The binder, an antibody Fv, covered a largely helical face of the PpiC domain of mouse Pin1 (peptidyl-prolyl cis-trans isomerase NIMA-interacting 1). On this face, hydrophobic side chains from neighbouring helices lay beside a short acidic loop.

Target sequence: PAKVRCSHLLVKHSQSRRPSSWRQEKITRSKEEALELINGYIQKIKSGEEDFESLASQFSDCSSAKARGDLGPFSRGQMQKPFEDASFALRTGEMSGPVFTDSGIHIILRTE

Starting binder: VH: EVTLKESGPALVKPTQTLTLTCTFSGFSRDTSRLVFGWIRQPPGKALEWLANIYLQDNKKYNPSLKNRLTISKDTSKNQVVLTMTNMDPVDTATYYCARIKLLAFLVWGQGTMVTVSS VL: DIQMTQSPSSLSASVGDRVTITCLASEDIYPMLAWYQQKPGKAPKLLIYAASRLYSGVPSRFSGSGSGTDYTLTISSLQPEDFATYYCQQSRSSSPTFGGGTKVEIK

Predicted starting complex, target first:
Amino acid sequence: PAKVRCSHLLVKHSQSRRPSSWRQEKITRSKEEALELINGYIQKIKSGEEDFESLASQFSDCSSAKARGDLGPFSRGQMQKPFEDASFALRTGEMSGPVFTDSGIHIILRTE
Amino acid sequence: EVTLKESGPALVKPTQTLTLTCTFSGFSRDTSRLVFGWIRQPPGKALEWLANIYLQDNKKYNPSLKNRLTISKDTSKNQVVLTMTNMDPVDTATYYCARIKLLAFLVWGQGTMVTVSS
Amino acid sequence: DIQMTQSPSSLSASVGDRVTITCLASEDIYPMLAWYQQKPGKAPKLLIYAASRLYSGVPSRFSGSGSGTDYTLTISSLQPEDFATYYCQQSRSSSPTFGGGTKVEIK
């Protein structure tokens, strides 16, 4: 497709490009701890303990948390390459595993 | 909105098996995606988590009670069932079922009092 | 197994008082914490989720805060209907645990 629409949940870590967010002025967790959190969120979504949009709104380190993780539609060339590649590989309704970028570690849900 | 109601015996003798049924209603279109738990509260005491049933029949039990507990869900009957074996007077409590959402027990039943005595 | 230590176990307060209740987790729970209110003879009701998010219909005098292992529920100006027992509960693991409760009584 020429465009996809995705939501994401971002967990930042101390090595993130900007280790701060609306949730936390200084993010001190390690990259390993961030991955552990991401894997825990994936488990909670898959088990039905909580849904993606709710976890994104509560715990994502991206400002898109206020829109339940929604990033709106985008084309190739607009996002960091690992994020783009993962997003365009998803079918509509499909959720990624952990995706690493300079921003941190993401879970991506393709909504369109 | 989902509502929950517990049912089962009010009186159980020691060593007997307790079976409690939680009937849910007033639900959204996809009841197969609902996840539930059971919590008890002895008179005058704190809440104690018993068991949760998540999607794909993923079940979790209080470790101190896990050999005595079985949880199941029957979506066709809109029921969640808890079985607890070898009942003892210390198990006297109000038993609640609850729907899990927001990483919390969001909607609770009214509870059912179970007394274990000779 | 994540243990939740809630304090105080009881407190006495007057209408209008500011009330603070604390929970300590045995390990980081990454603000995966809920607070409940329970009145005698009634089922608990959710007040706060994600440590600080007010559930729909809960009065704004209730607030939650905390991170890591330390969490607080605050009632800014106690009302007559707030005399109840309060519980915290972690959901970091798929096997949740409750604090021991805090009974808020009329002074």

The hydrophobic surface included target L37, Y41, L55 and F59, and the acidic loop ran from G48 to D51. Binder residues are labelled heavy or light and numbered sequentially along each chain. All structures and binding outcomes described here were computed, and none was measured.

## Trial 1: light S93Q

Light S93, in CDR-L3, only grazed target K44. Its replacement by glutamine tended to leave predicted binding alone. The longer side chain was just as marginal against K44 and apparently found no useful partner, so serine stayed.

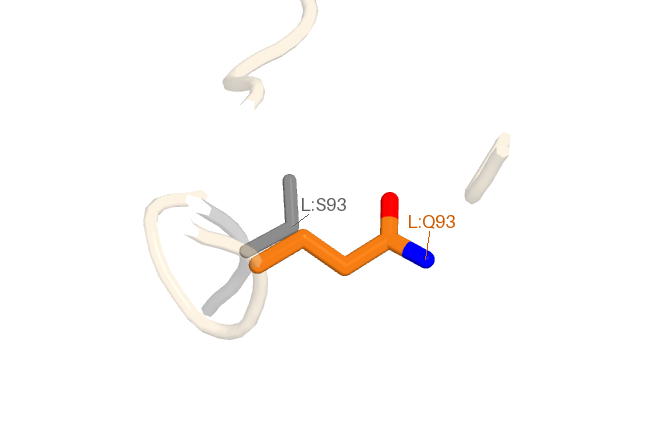
Light S93Q, with the old side chain gray and the new one orange; target residues, blue in close-ups, are too distant to appear here. Each close-up shows one of several predicted models, with close polar atoms joined by dashes; some don't hold up in repeat predictions, and the text doesn't count them.

## Trial 2: heavy L55R

Heavy L55, in CDR-H2, rested against target G48. Introduced into the binder, L55R gave an improved predicted affinity and was carried forward. Arginine kept the packing, hydrogen-bonded to the G48 backbone and formed a salt bridge with target D51. Nearby, heavy Y54 settled against target G48 and heavy N58 against target S47. A closer fit of CDR-H2 as a whole may have mattered as much as the new charge pair.

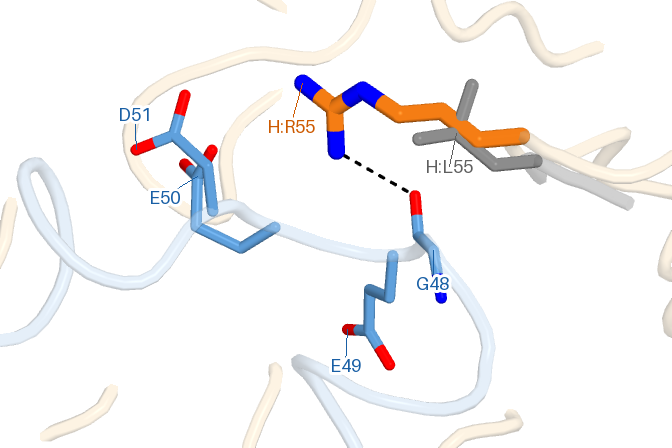
Heavy L55R beside target G48, E49, E50 and D51, with the old binder laid onto the new pose.

## Trial 3: heavy Y54L

Heavy Y54, in CDR-H2, lay across target S47, G48 and E49. When Y54L was introduced into the best design so far, modelled binding was essentially unchanged. Leucine covered the same residues, suggesting that this packing did not require a ring. Tyrosine was retained.

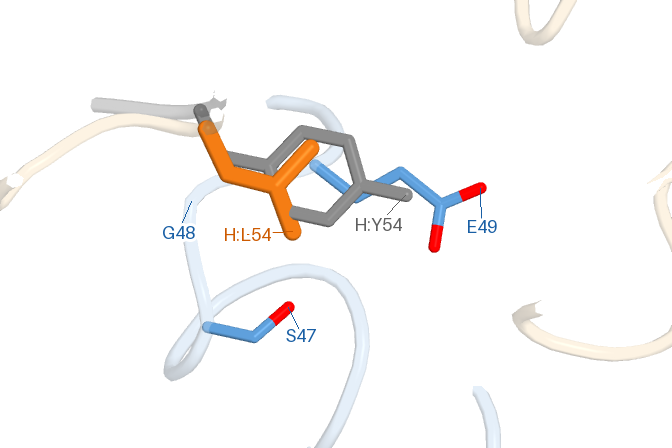
Heavy Y54L with target S47, G48 and E49.

## Trial 4: heavy L103Y/light A50V

Heavy L103, in CDR-H3, nestled among target E49, E50, L55 and F59, with a backbone hydrogen bond to E50. Light A50, in CDR-L2, also met target F59. Predicted affinity for the L103Y/A50V variant went down sharply, and both replacements were dropped. The complex could not be placed reliably. Larger side chains probably crowded the space around target F59, although neither could be blamed individually.

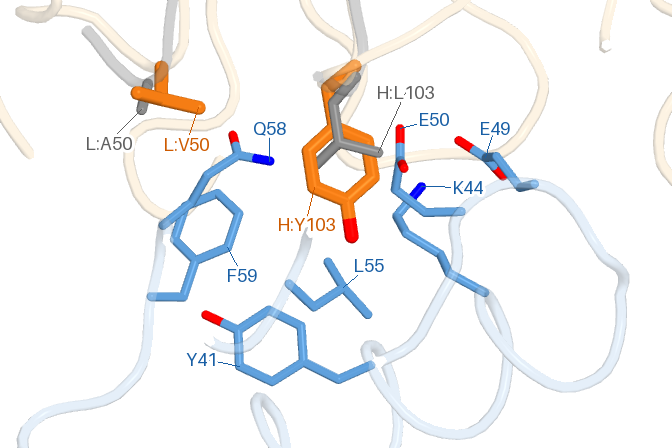
Heavy L103Y/light A50V among target residues including E50, L55 and F59.

## Trial 5: heavy K101E

Heavy K101, in CDR-H3, had formed salt bridges with target E50 and D51 at the start, but by now only brushed E50. The K101E change probably hurt predicted binding and was not kept. Glutamate also made little contact with E50, while heavy Y54, N58 and L103 each lost some packing. Lysine may have helped seat the binder on the acidic loop.

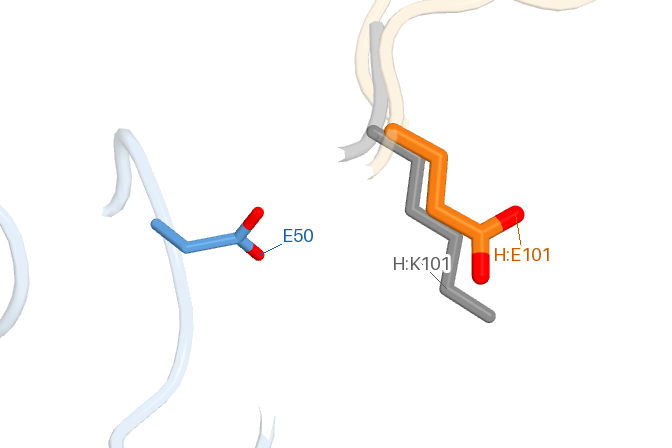
Heavy K101E next to target E50.

## Trial 6: light R53T

Light R53, in CDR-L2, skimmed target W22, S57 and Q58. Threonine in its place tended to leave computed binding alone. The shorter residue had no lasting contact with the target, which suggested that the arginine contributed little at this edge. The replacement was not adopted.

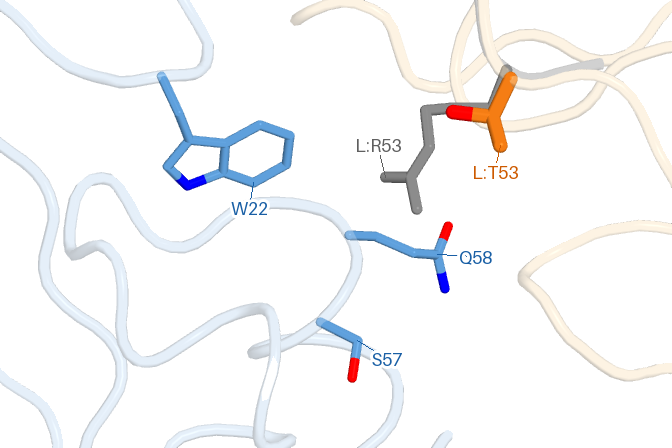
Light R53T with target W22, S57 and Q58.

## Trial 7: heavy L102H

Heavy L102, in CDR-H3, held target E50 through a backbone hydrogen bond. With L102H in the binder, predicted affinity was conserved. Histidine preserved that bond and leaned on target Q58. Heavy R55 gained a salt bridge with target E50, while light M32 lost its packing against target K44. A main-chain interaction would plausibly tolerate either side chain, and leucine stayed.

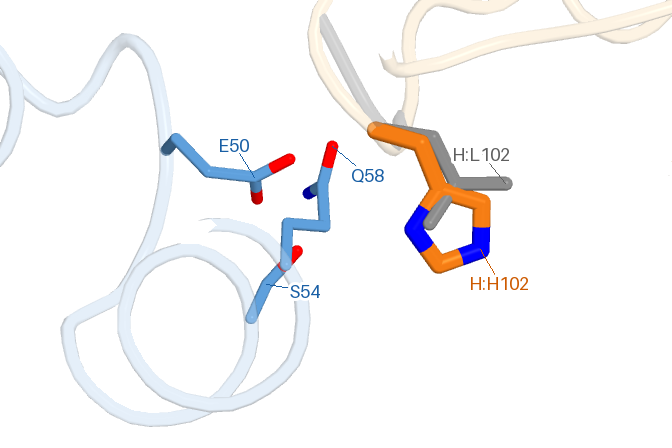
Heavy L102H near target E50, S54 and Q58.

## Trial 8: heavy N58E

Heavy N58, in CDR-H2, sat against target S47 and hydrogen-bonded to its backbone. When N58E entered the best design so far, predicted binding was weakened, so asparagine remained. Glutamate scarcely reached target Q43 and S47. Heavy R55 shifted toward S47 and lost a hydrogen bond to target G48, and heavy Y54 came away from G48 and E49. In this setting, the rearranged loop seemed to fit less well.

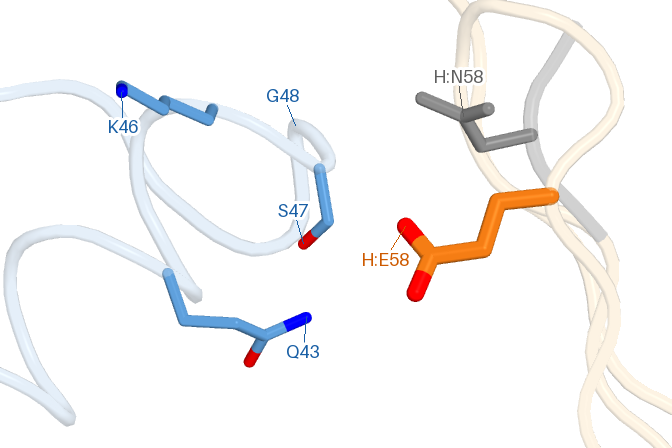
Heavy N58E with target Q43, K46, S47 and G48.

## Trial 9: heavy K60R/light P31F

Heavy K60, in CDR-H2, had no persistent target contact, and light P31, in CDR-L1, just reached target F59. The K60R/P31F change helped predicted binding, and both replacements were carried forward. Arginine only grazed target S47, whereas phenylalanine packed against target R23 and Q24, extending the interface onto another loop. Light A50 also gained contact with target Q58. The ring offered the likelier explanation, but neither replacement was tested alone.

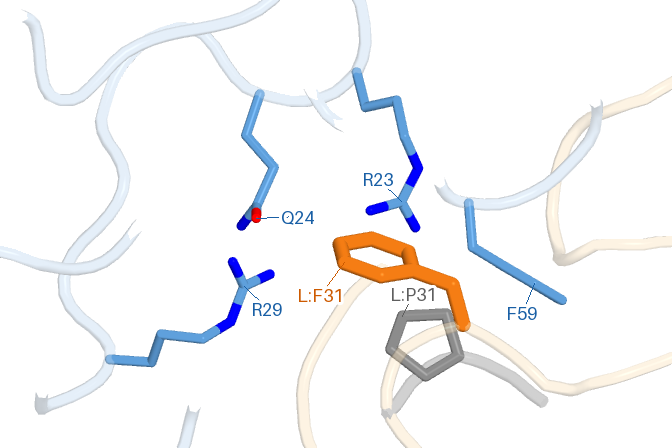
Light P31F with target R23, Q24, R29 and F59.

## Trial 10: heavy K101N

Heavy K101 was now in faint contact with target E50 and D51. Predicted affinity for the K101N variant fell steeply, and lysine was kept. No dependable binding arrangement emerged. The sparse contacts did not explain so large a loss, nor did charge alone, since glutamate had been less damaging in an earlier design. Lysine may have supported the shape of CDR-H3.

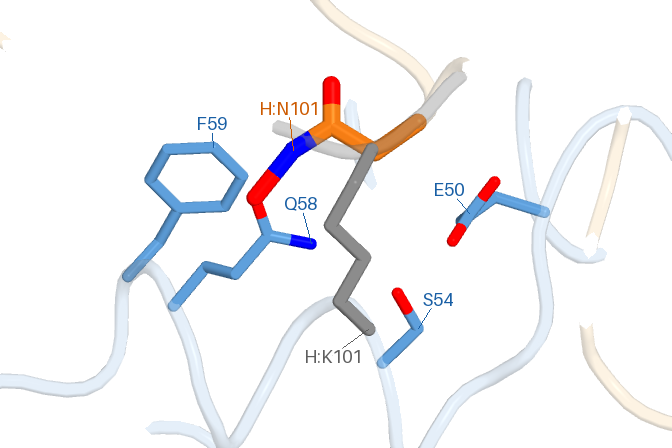
Heavy K101N with target E50, S54, Q58 and F59, the old binder overlaid on the new pose.

## Trial 11: light A50Y

The methyl group of light A50 fitted against target Q58 and F59. Tyrosine here worsened modelled binding greatly and was rejected. It retained both contacts and hydrogen-bonded to target E50, but heavy L103 lost its packing on E50, heavy Y54 and N58 lost theirs on target S47, and light R53 approached the like-charged target R23. The bulky ring probably wedged the partners out of register, consistent with the earlier loss when valine accompanied heavy L103Y.

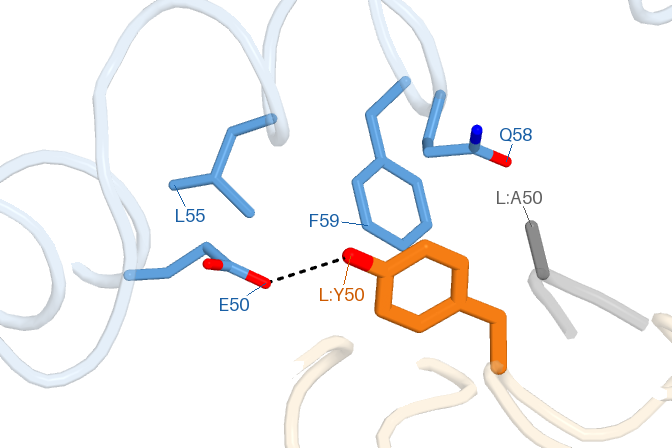
Light A50Y among target E50, L55, Q58 and F59.

## Trial 12: light F31Y

Light F31 lay against target R23 and Q24. Introduced into the binder, F31Y gave a slightly compromised predicted affinity, so phenylalanine stayed. Tyrosine kept the packing and added a hydrogen bond to Q24. However, light R92 lost its backbone bond to target K44, and light D28 came near the similarly acidic target E33. The new bond may not have repaid those shifts and the cost of taking the hydroxyl out of water.

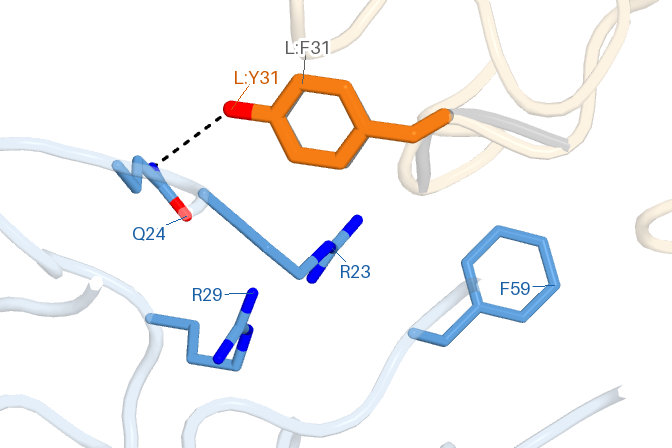
Light F31Y beside target R23, Q24, R29 and F59.

## Trial 13: light Y49N

Light Y49, a framework residue, leaned on target Q58. When Y49N was made in the best design so far, computed binding was left about the same. Asparagine hydrogen-bonded to Q58, perhaps offsetting the packing that both the ring and light A50 had supplied there. The replacement was not kept.

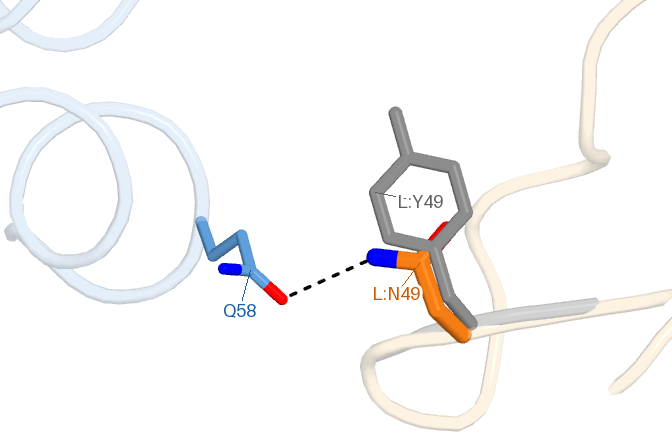
Light Y49N next to target Q58.

## Trial 14: heavy R55G

Heavy R55 packed against target G48, hydrogen-bonded to its backbone and paired with target D51. Predicted affinity for the R55G variant stayed about the same. Glycine made no stable target contact, but heavy V35 and light S94 engaged target E49, and heavy K101 packed against target E50. These adjustments may have compensated, and the salt bridge appeared dispensable in this design. Arginine was retained.

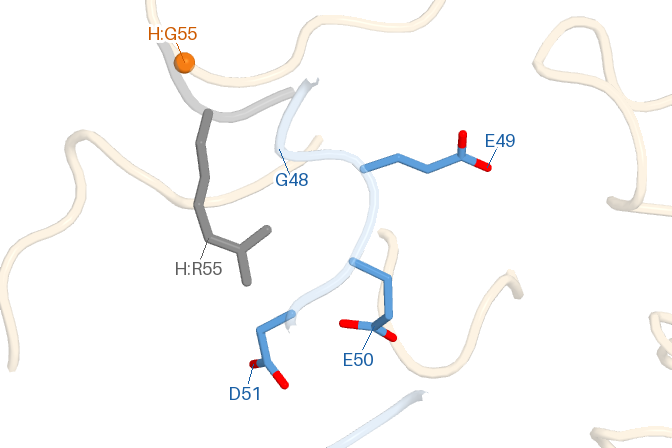
Heavy R55G with target G48, E49, E50 and D51.

## Trial 15: heavy R55L/N58E

Heavy R55 engaged target G48 and D51, while heavy N58 held target S47. The R55L/N58E change was neutral for predicted binding and was not adopted. Leucine covered S47 and G48, with a main-chain hydrogen bond to S47, and glutamate hydrogen-bonded to target Q43. Each residue had been the poorer option earlier. Their effects therefore seemed to depend on one another or on the intervening heavy K60R/light P31F replacements.

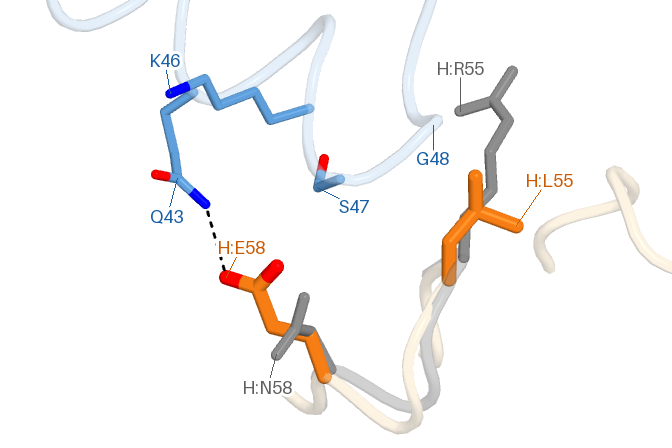
Heavy R55L/N58E near target Q43, K46, S47 and G48, with the old binder superimposed on the new pose.

## Trial 16: heavy Y54F

Heavy Y54 still spanned target S47, G48 and E49. Phenylalanine in its place tended to improve predicted binding slightly and was carried forward. The ring covered the same residues, and light S94 regained a hydrogen bond to target E49. Together with the neutral leucine result, this suggested that the position supplied mainly nonpolar packing and had no need of a hydroxyl.

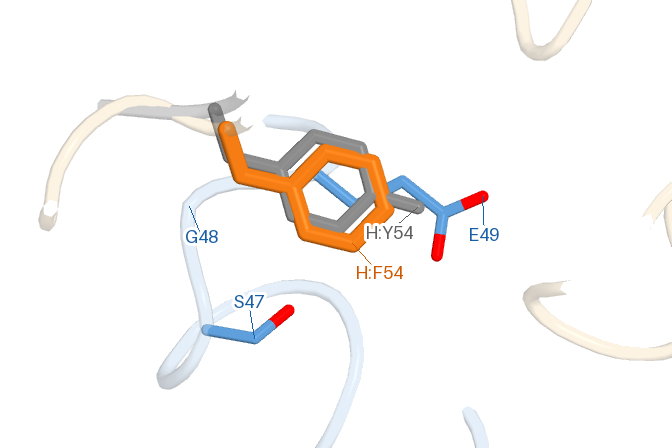
Heavy Y54F against target S47, G48 and E49.

## Trial 17: light S93G

Light S93 remained at the fringe of target K44. Introduced into the binder, S93G left predicted affinity conserved. Glycine was equally peripheral. Elsewhere, gains such as light F31 packing against target F59 accompanied losses such as the salt bridge from heavy R55 to target D51. As with glutamine, side-chain identity seemed to matter little, and serine stayed.

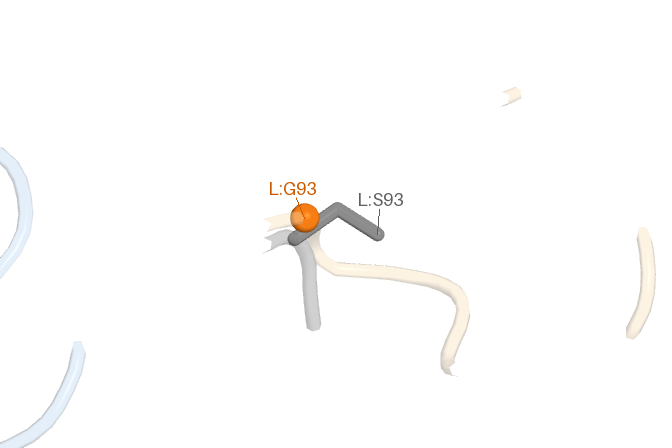
Light S93G, with no target residue near enough to be drawn.

## Trial 18: heavy R60H/light F31Y

Heavy R60 brushed target S47, and light F31 rested on target R23 and Q24. When R60H/F31Y was introduced into the best design so far, modelled binding was weakened, and the pair was discarded. Histidine made no sustained target contact, tyrosine packed only against R23, and heavy R55 lost its salt bridge with target D51. Light F31Y alone had been slightly unfavorable and probably contributed, but the effect of histidine was not isolated.

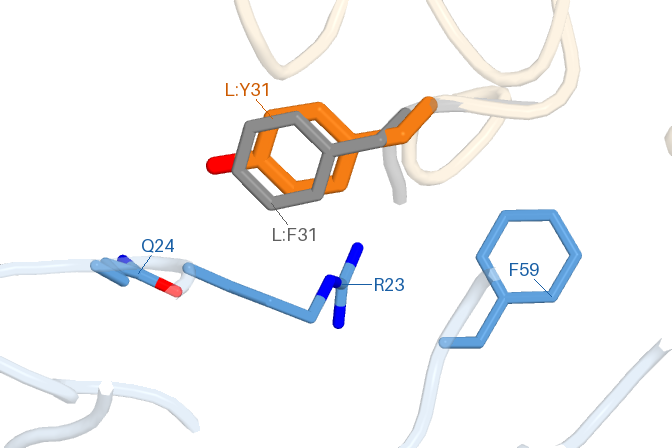
Light F31Y with target R23, Q24 and F59.

## The resulting design

The best design overall carried heavy Y54F/L55R/K60R and light P31F. Its predicted binding was far better than that of the starting Fv, and its interface was modelled with confidence.

Final binder: VH: EVTLKESGPALVKPTQTLTLTCTFSGFSRDTSRLVFGWIRQPPGKALEWLANIFRQDNKRYNPSLKNRLTISKDTSKNQVVLTMTNMDPVDTATYYCARIKLLAFLVWGQGTMVTVSS VL: DIQMTQSPSSLSASVGDRVTITCLASEDIYFMLAWYQQKPGKAPKLLIYAASRLYSGVPSRFSGSGSGTDYTLTISSLQPEDFATYYCQQSRSSSPTFGGGTKVEIK

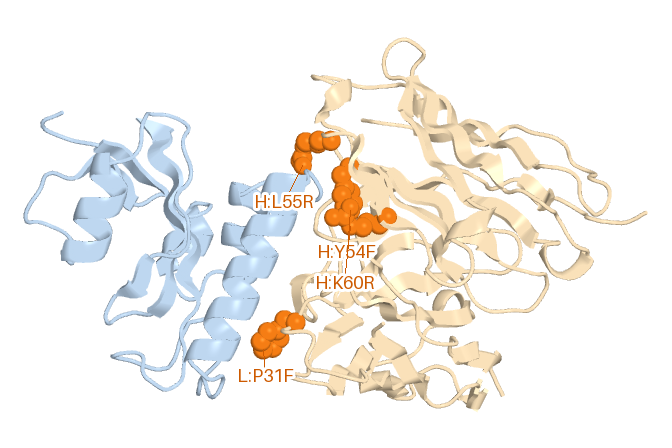
The whole final complex, with the target pale blue, the binder pale orange and the side chains that differ from the start as orange spheres.

## What this target wants

The predictions favored a snug hydrophobic center, with heavy L103 against target L55 and F59, light M32 against target Y41 and F59, and a small alanine at light 50. Around it lay backbone hydrogen bonds from heavy L102 to target E50 and from light S91 and R92 to target K44, plus a salt bridge from light R92 to target E36.

At the edges, they favored phenylalanine slightly over tyrosine, both at light 31 against target R23 and Q24 and at heavy 54 across target S47 to E49. Beside the acidic loop, they preferred lysine at heavy 101 despite its sparse contacts. Heavy R55 and N58 suited that region too, although their advantage depended on context, and heavy R60 was favored only as part of a pair. Light 49, 53 and 93 and heavy 102 tolerated the replacements tried.

The predictions argued most strongly against adding bulk near target F59 and against giving up heavy K101. An extra hydrogen bond brought no predicted gain when the surrounding fit was disturbed.